Nanobody replacements against a Planctomycetota HAD family hydrolase

The surface that the nanobody covered on this HAD family hydrolase from Planctomycetota was built mostly from loops. It combined a patch of aromatic and aliphatic side chains, a more polar stretch bearing a histidine and a tyrosine, and a cluster of aspartates. Nothing here was measured: the structures were predicted, and every effect on binding came from a model's assessment of the predicted interface.

Target sequence: MNIAFDIDDTITRHPVFFALVSQALVQAGHRVLILTFRDEHYRETTEADLHTWGITYDQLICWSMETCDLADIDTWKAEECRRHGVDVFFEDDPDVLARVDAATVCFMPFGSVSKSQKWNLTTARR

Starting nanobody sequence: QVQLQESGGGLVQPGGSLRLSCAASGTTLEMSITGWYRQAPGKERELVASIGYLGKTLYAESVEGRFTISRDNVKNTLYLQMNSLKPEDTAMYYCRDFGSSSWGQGTQVTVSS

The two are predicted to dock like this:
């Protein structure tokens, strides 16, 4: 399968968990993609961060102000999921997930320093 | 943890000016795309302006030429300079950081004669 991870407020909120999951998925023969709004210009910095967190991945897909149109920003991640045949997508932004194709299994990771906080999940898929 | 704090809203007469600020912590605004949205009562939230790496900008047609988005990378702060304000600009204004998928709490802008 093709599994995609967002970076900020997904990996960065739970880096130990995503390190373990990414390593296990690649070891099991799945493809791990990183899909981020961090600009392509910062690719080397982004790759260094992923290495520091222990993330194992096959491809890093960055937004690029040189090649991407700002008018498409609301749909860009959904289109990249379609283009790369993403089967599973971990993304913290419900507005992004609402535009992803219904065939893709989406996970919105919830995390809090307080165990008393309840999560509220609303699907916008139609 | 990412925090976005808007300020600078208020009541202003038509033709007036306001400057909105959005101070960010827990994220670096330069590394991603950031922007301003607004929502008037009974309307959907709409993109007003966005700014990306190297300061490339996009404006909604309704505000182009009147509003200027900018970013101070040292202060990690996003700005919206709003000139020639019209009653139709009355809305709650929100900053958004696309990298962290974060929104501010909003600042009210009211333009009335």
């Amino acid at each position: 399968m093709n599994i995609a991870f967002d970076i900020d407020d997904t990996i960065t909120r739970h880096p130990v968990f995503f390190a373990l999951v990414s390593q296990a998925l690649v070891q099991a023969g799945h493809r791990v993609l990183i899909l981020t709004f961090r600009d392509e210009h910062y690719r080397e910095t982004t790759e260094a961060d992923l290495h520091t967190w222990g993330i194992t991945y096959d491809q890093l897909i960055c937004w690029s102000m040189e090649t991407c149109d700002l008018a498409d920003i609301d749909t860009w991640k959904a289109e990249e999921c379609r283009r790369h045949g993403v089967d599973v997508f971990f993304e913290d932004d419900p507005d992004v997930l609402a535009r992803v194709d219904a065939a893709t299994v989406c996970f919105m990771p919830f995390g809090s320093v307080s165990k008393s906080q309840k999560w509220n999940l609303t699907t916008a898929r139609r | 943890q990412v925090q976005l704090q808007e300020s600078g809203g208020g009541l202003v007469q038509p033709g007036g000016s306001l400057r909105l600020s959005c101070a960010a912590s827990g994220t670096t605004l330069e590394m991603s795309i950031t922007g301003w949205y607004r929502q008037a009562p009974g309307k959907e939230r709409e993109l007003v302006a966005s700014i990306g790496y190297l300061g490339k900008t996009l404006y909604a047609e309704s505000v182009e030429g009147r509003f200027t988005i900018s970013r101070d990378n040292v202060k990690n702060t996003l700005y919206l300079q709003m000139n020639s304000l019209k009653p139709e600009d009355t809305a709650m204004y929100y900053c958004r950081d696309f990298g962290s998928s974060s929104w501010g709490q909003g600042t009210q802008v009211t333009v009335s004669s």

Residues are numbered sequentially along each chain, without an antibody numbering scheme. In the starting model, the binder's CDR1 residues E30, M31 and S32 lay along the target's F37, R38, D39 and Y42, while I33 rested on target F37, W63, L70 and I73. In CDR2, Y53 met target D39, H41, Y42 and M65, K56 lay against M65, and L58 covered L70 and A71. In CDR3, R96 formed salt bridges with target D74 and D93, F98 contacted F37 and I73, and S101 hydrogen-bonded to D93. Every replacement was made in the binder, and each design was built on and compared with the best one so far, called the template.

The first design combined K56D and L58P in CDR2 with S102M in CDR3, and was predicted to bind worse. K56 had lain against target M65, L58 had covered L70 and A71, and S102 had only grazed D9. The new complex could not be modelled reliably, so its contacts were unknown. Aspartate lacks lysine's long aliphatic stem and proline can disturb a strand, but no single replacement could be blamed. The starting design remained the template.

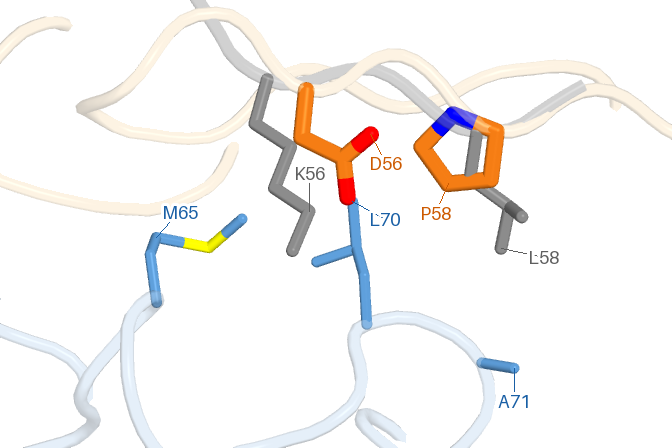
Binder replacements L58P and K56D are shown near target M65, L70 and A71, with old side chains gray, new ones orange and target residues blue, as in every close-up. Only one of the repeated predictions is pictured each time, with dashes for its possible hydrogen bonds; only those that persist from model to model count as bonds in the text.

S100R, in CDR3, came out ahead in the prediction. The serine had sat at the margin of target D8, D9 and D92, whereas the arginine lay against D8 and formed salt bridges with D8 and D9. A long, positively charged side chain suits neighboring carboxylates, and either its reach or its charge could have supplied the gain. This design became the template.

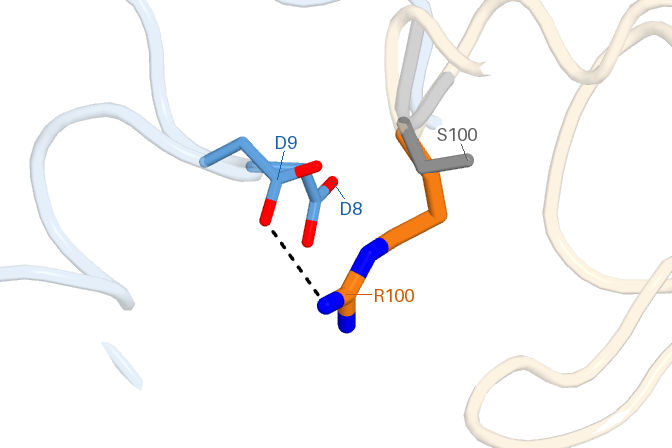
Binder S100R is shown with target D8 and D9.

G99P, one position earlier in CDR3, was predicted to be harmless but brought no gain. Proline made real contact with target D8 and F37, which glycine had only brushed. However, binder M31 lost its backbone hydrogen bond to target D39, and binder R100 came close to the like-charged target R38. These effects may have cancelled, and G99 was kept.

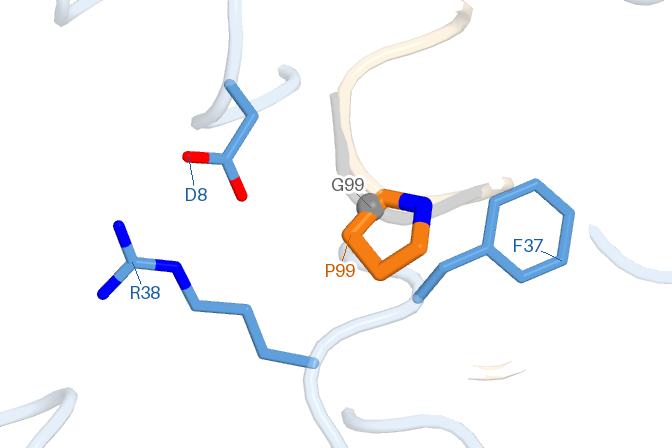
Binder G99P is shown with target D8, F37 and R38.

I33P, in CDR1, was favored by the calculation. In the template, the isoleucine had contacted target W63 and I73. Proline retained both and added F37, and the neighboring binder S32 also settled against F37. The compact, nonpolar ring probably fitted well among these hydrophobic side chains, and its restricted backbone may have steadied the loop. P33 joined R100 in the template.

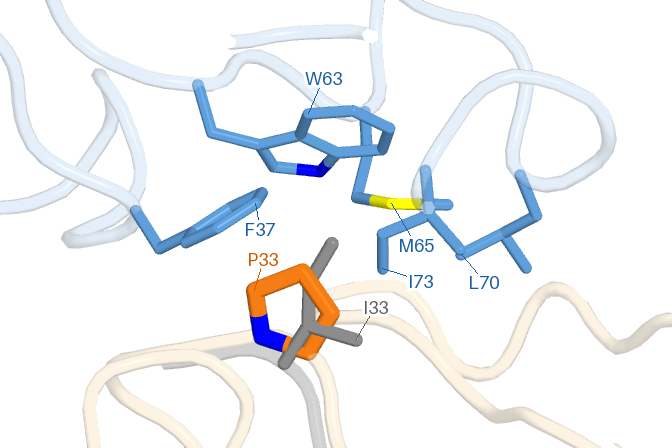
Binder I33P is shown among target F37, W63, M65, L70 and I73.

A design carrying M31F, S50F and S101H ranked far lower. In CDR1, F31 kept the methionine's contacts with target Y42 and the D39 backbone but lost R38. In CDR2, where S50 had scarcely reached target L70, F50 pressed against W63, M65, L70 and I73. In CDR3, H101 exchanged the serine's hydrogen bonds to target D92 for bonds to E91 and D93, and touched F37.

The binder also shifted on the target: its L47 reached L70, its L58 left A71 for M65 and D69, and its S32 left F37. The added bulk may have pushed it out of a better fit despite the new contacts, though the three effects could not be separated. None of the replacements was retained.

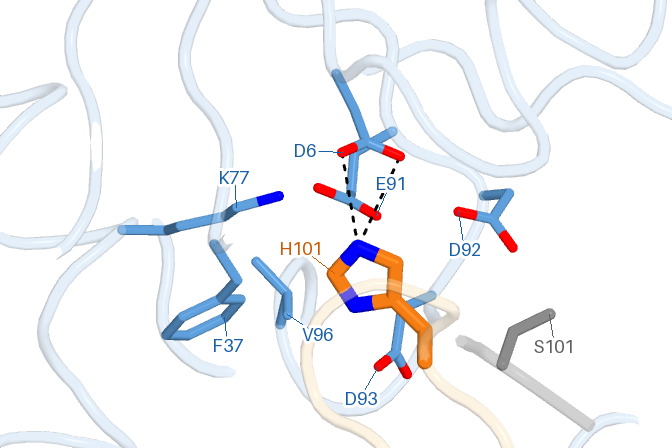
Binder S101H is shown with nearby target residues, including F37, E91, D92 and D93.

P33T in CDR1, together with I51A and G52Y in CDR2, was strongly disfavored by the calculation. P33 had sat on target F37, W63 and I73, while I51 had been at the fringe of L70, and G52 at the fringe of M65 and L70. The model found no dependable placement for this binder. A polar threonine on a hydrophobic patch, or a tyrosine in a space left by glycine, could have been responsible, but neither was tested alone. The template stood.

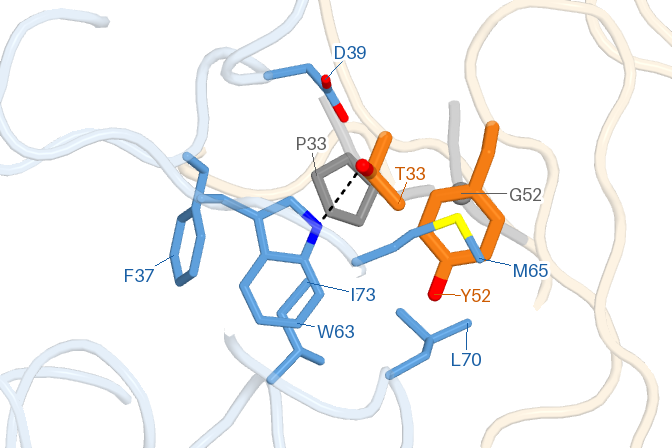
Binder P33T and G52Y are shown near target F37, D39, W63, M65, L70 and I73.

M31I, in CDR1, ranked level with the template. Like methionine, isoleucine lay against target R38 and Y42 and preserved the backbone hydrogen bond with D39. Either aliphatic side chain appeared able to cover the tyrosine ring and the stem of the arginine. The replacement was not adopted from this design.

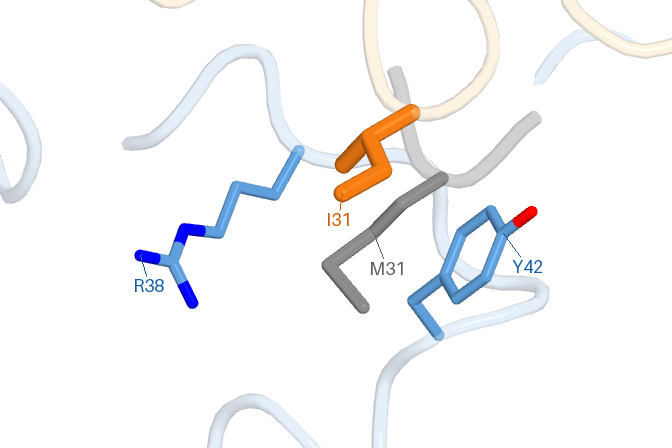
Binder M31I is shown with target R38 and Y42.

The combination of I51M, R100P and S101F came out behind in the prediction. M51 had no persistent contact with the target, where isoleucine had grazed L70. P100 still touched target D8 and D9 but could not form the arginine's salt bridges. F101 kept the backbone hydrogen bond to target D92 and extended to P94 and W119, at the cost of the serine's side-chain bond to D92. Stripping polar groups from beside the aspartates was one possible cause, and altering the shape of CDR3 was another. The template was unchanged.

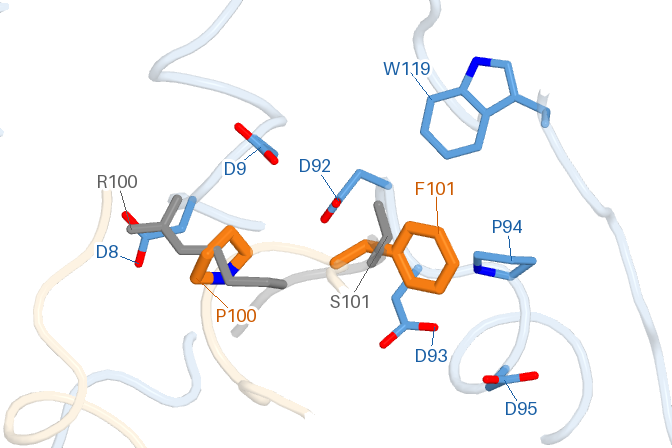
Binder S101F and R100P are shown with target D8, D9, D92, D93, P94, D95 and W119.

S32A, in CDR1, made no appreciable difference to predicted binding. Alanine lay against target F37 as serine had, suggesting that the hydroxyl was dispensable in this template. Elsewhere, binder R100 lost its salt bridge to target D8, and binder S101 lost its side-chain hydrogen bond and close contact with D92. The contacts did not explain why those losses carried no penalty. S32 stayed.

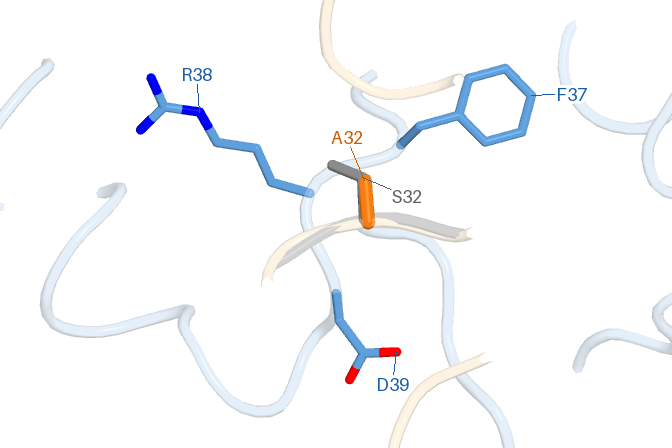
Binder S32A is shown with target F37, R38 and D39.

L54F, in CDR2, was neither favored nor disfavored by the calculation. Leucine had only skimmed target M65, and phenylalanine rested against H41 instead. Aromatic rings can pair well with histidine, but this contact was apparently too peripheral to matter, and it was not carried forward.

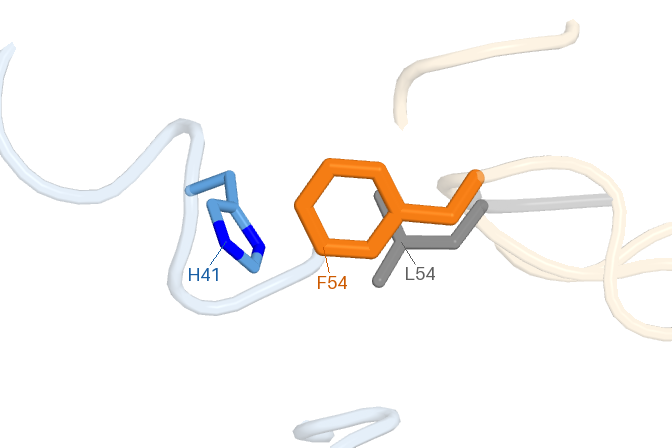
Binder L54F is shown with target H41.

A design with M31I, P33L and R100F was predicted to bind worse. I31 retained target Y42 but lost R38 and the backbone bond to D39. L33 added target M65 to the proline's contacts, and F100 lay on D8 and D9 without salt bridges. The binder moved, bringing its L47 onto target L70 and I73 and its K56 into a salt bridge with E66. In the process, binder E30 lost its hydrogen bond to target Y42, S32 left F37, and L58 left A71. Since M31I alone had been neutral, suspicion fell on the other two replacements or on the combination. The template was kept.

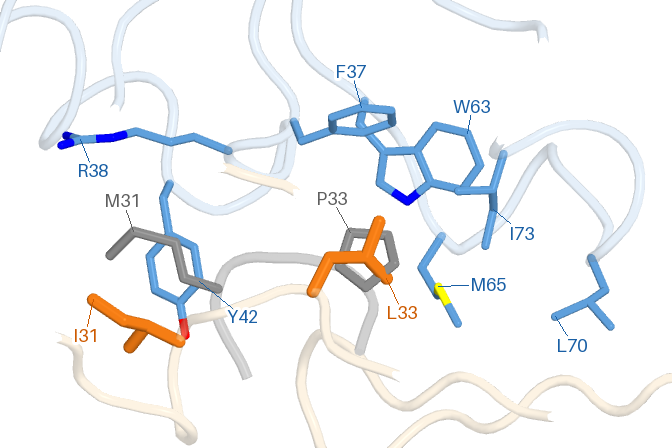
Binder P33L and M31I are shown with target F37, R38, Y42, W63, M65, L70 and I73.

A design with M31I, L54G and R100Y was predicted to bind better. I31 reproduced the methionine's contacts with target R38, D39 and Y42. G54 made no lasting contact, giving up only the leucine's marginal approach to M65. Y100 lay against target D8 and D9 without the salt bridges, and binder S32 gained a hydrogen bond to the backbone of target F37.

A positive charge at position 100 was therefore not essential, and covering the aspartates with a long, polar-tipped side chain may have been enough. Glycine might also have relaxed the CDR2 turn. Neither L54G nor R100Y was tested alone, so the gain belonged to the set, and all three entered the template.

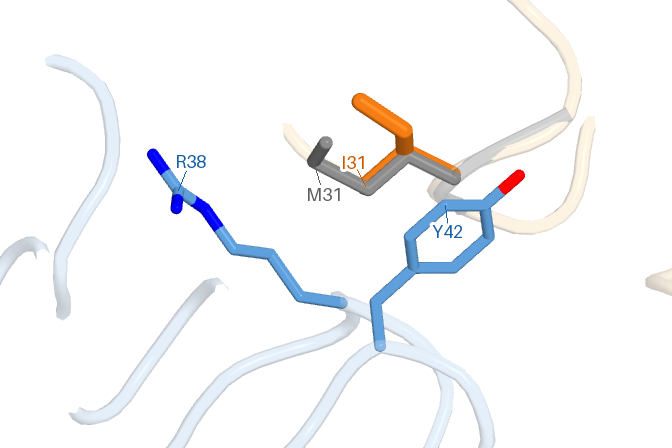
Binder M31I is shown beside target R38 and Y42.

F98L, in CDR3, was predicted to be harmful. Phenylalanine had spanned target F37 and I73, but leucine reached only I73. Binder S32 also lost its hydrogen bond to the F37 backbone, and a new contact between binder P33 and target L70 did not compensate. The broad aromatic ring seemed better able to bridge this part of the hydrophobic patch, and F98 was retained.

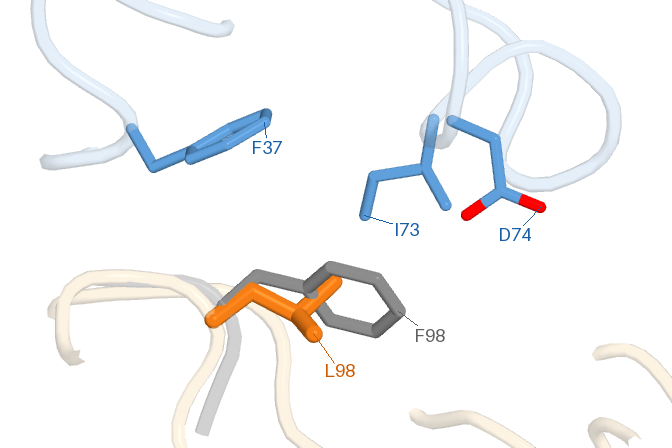
Binder F98L is shown with target F37, I73 and D74.

S101Y, also in CDR3, came out even with the template in the prediction. Serine had hydrogen-bonded to target D92 and touched D92 and D93, whereas tyrosine lay against D93 and P94. Contact between the ring and the proline may have offset the lost bond. The template kept its serine.

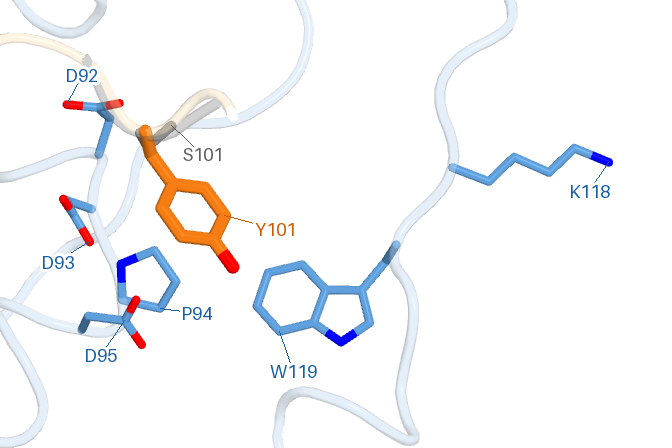
Binder S101Y is shown with target D92, D93, P94, D95, K118 and W119.

I51F, in CDR2, ranked lower. Isoleucine had just reached target L70, and phenylalanine made no consistent contact with the target. Binder I31 lost target Y42 and binder S32 lost its bond to the F37 backbone, although E30 gained contact with Y42 and Y53 with M65. The effect was probably indirect, with position 51 supporting the binder's own loops. I51 remained in place.

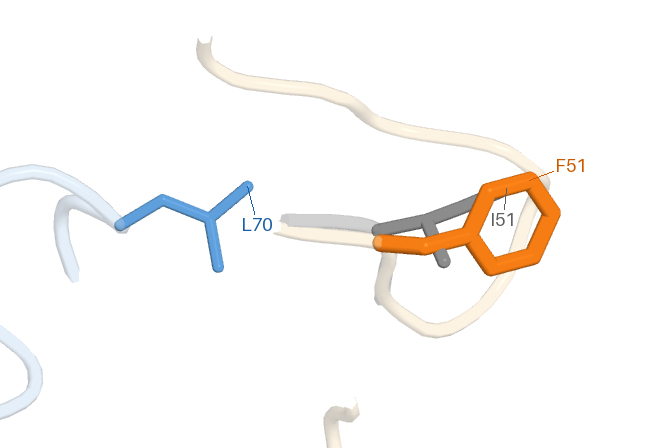
Binder I51F is shown with target L70.

P33L, made alone in CDR1, was predicted to bind far worse. Leucine kept target F37, W63 and I73 and added M65, while binder L47 reached target L70 and I73 and binder L58 reached M65. Against that, binder I31 lost target R38, and S32 lost both its contact and its hydrogen bond with F37. The larger, more flexible residue appeared to unseat CDR1, which agreed with the earlier preference for proline over isoleucine. P33 was kept.

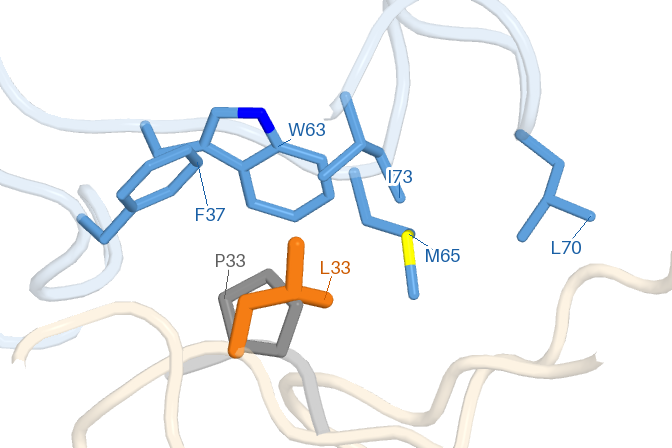
Binder P33L is shown among target F37, W63, M65, L70 and I73.

S32M in CDR1, combined with R96F and S101G in CDR3, was disfavored by the calculation. M32 contacted target F37 and R38 but could not make the serine's hydrogen bond to the F37 backbone. F96 gave up the salt bridge to target D93, G101 gave up the hydrogen bond to D92, and both were left only faintly in contact with D93. Binder E30 gained contact with target Y42. The combined loss of polar interactions was a plausible cause, although their shares were unknown. The template did not change.

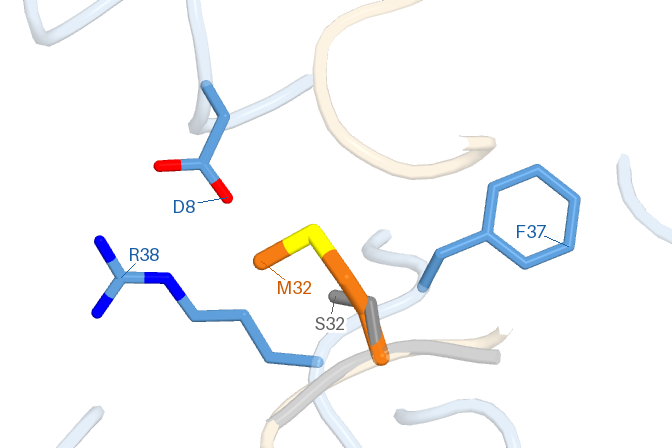
Binder S32M is shown with target D8, F37 and R38.

S102R, in CDR3, left predicted binding about where it had been. Serine had made no regular contact with the target. Arginine formed a salt bridge with target D9 but also approached target R13, so attraction and repulsion may have balanced. It was not adopted.

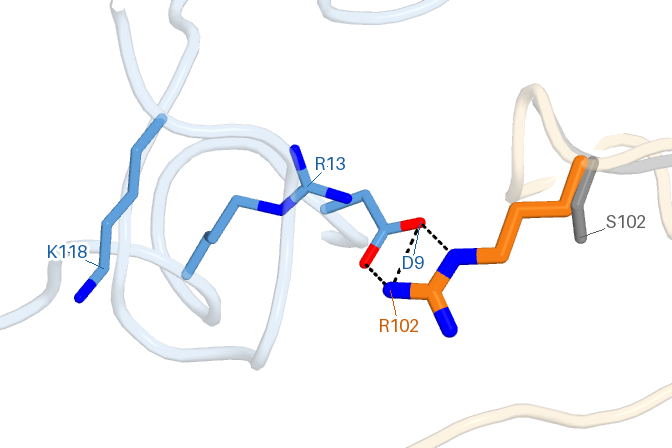
Binder S102R is shown with target D9, R13 and K118.

The best design overall was the template carrying M31I, I33P, L54G and S100Y, with position 100 having passed through arginine. It ranked far higher than the starting nanobody, and its interface was predicted with confidence. That model also showed a hydrogen bond from the binder's framework Y37 to target D74.

Best nanobody sequence: QVQLQESGGGLVQPGGSLRLSCAASGTTLEISPTGWYRQAPGKERELVASIGYGGKTLYAESVEGRFTISRDNVKNTLYLQMNSLKPEDTAMYYCRDFGYSSWGQGTQVTVSS

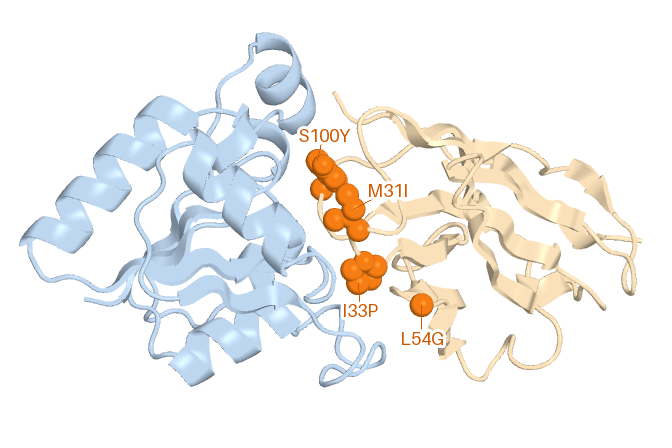
The whole final complex is shown with the target pale blue, the binder pale orange and the side chains that differ from the start as orange spheres.

Taken together, the predictions favored a close fit on the target's F37, W63 and I73, with a compact proline at binder position 33 and an aromatic phenylalanine at 98. Beside these, they favored keeping CDR1 seated along target F37, R38, D39 and Y42, with methionine or isoleucine at 31 and a small residue at 32. Binder E30, Y53, K56 and L58 completed the modelled interface from target H41 and Y42 across to M65, L70 and A71, although none was varied alone.

At the acidic cluster, the favored designs covered target D8 and D9 with arginine or tyrosine at binder position 100, the tyrosine supported only in combination. They also kept binder R96 paired with target D93. Position 101 accepted serine or tyrosine, and extra contacts from 54, 99 or 102 brought no predicted gain. The clearest replacements to avoid were leucine at 33 or 98 and phenylalanine at 51. More generally, the predictions did not favor added hydrophobic contact when it came at the cost of CDR1's hold on the target loop from F37 to Y42.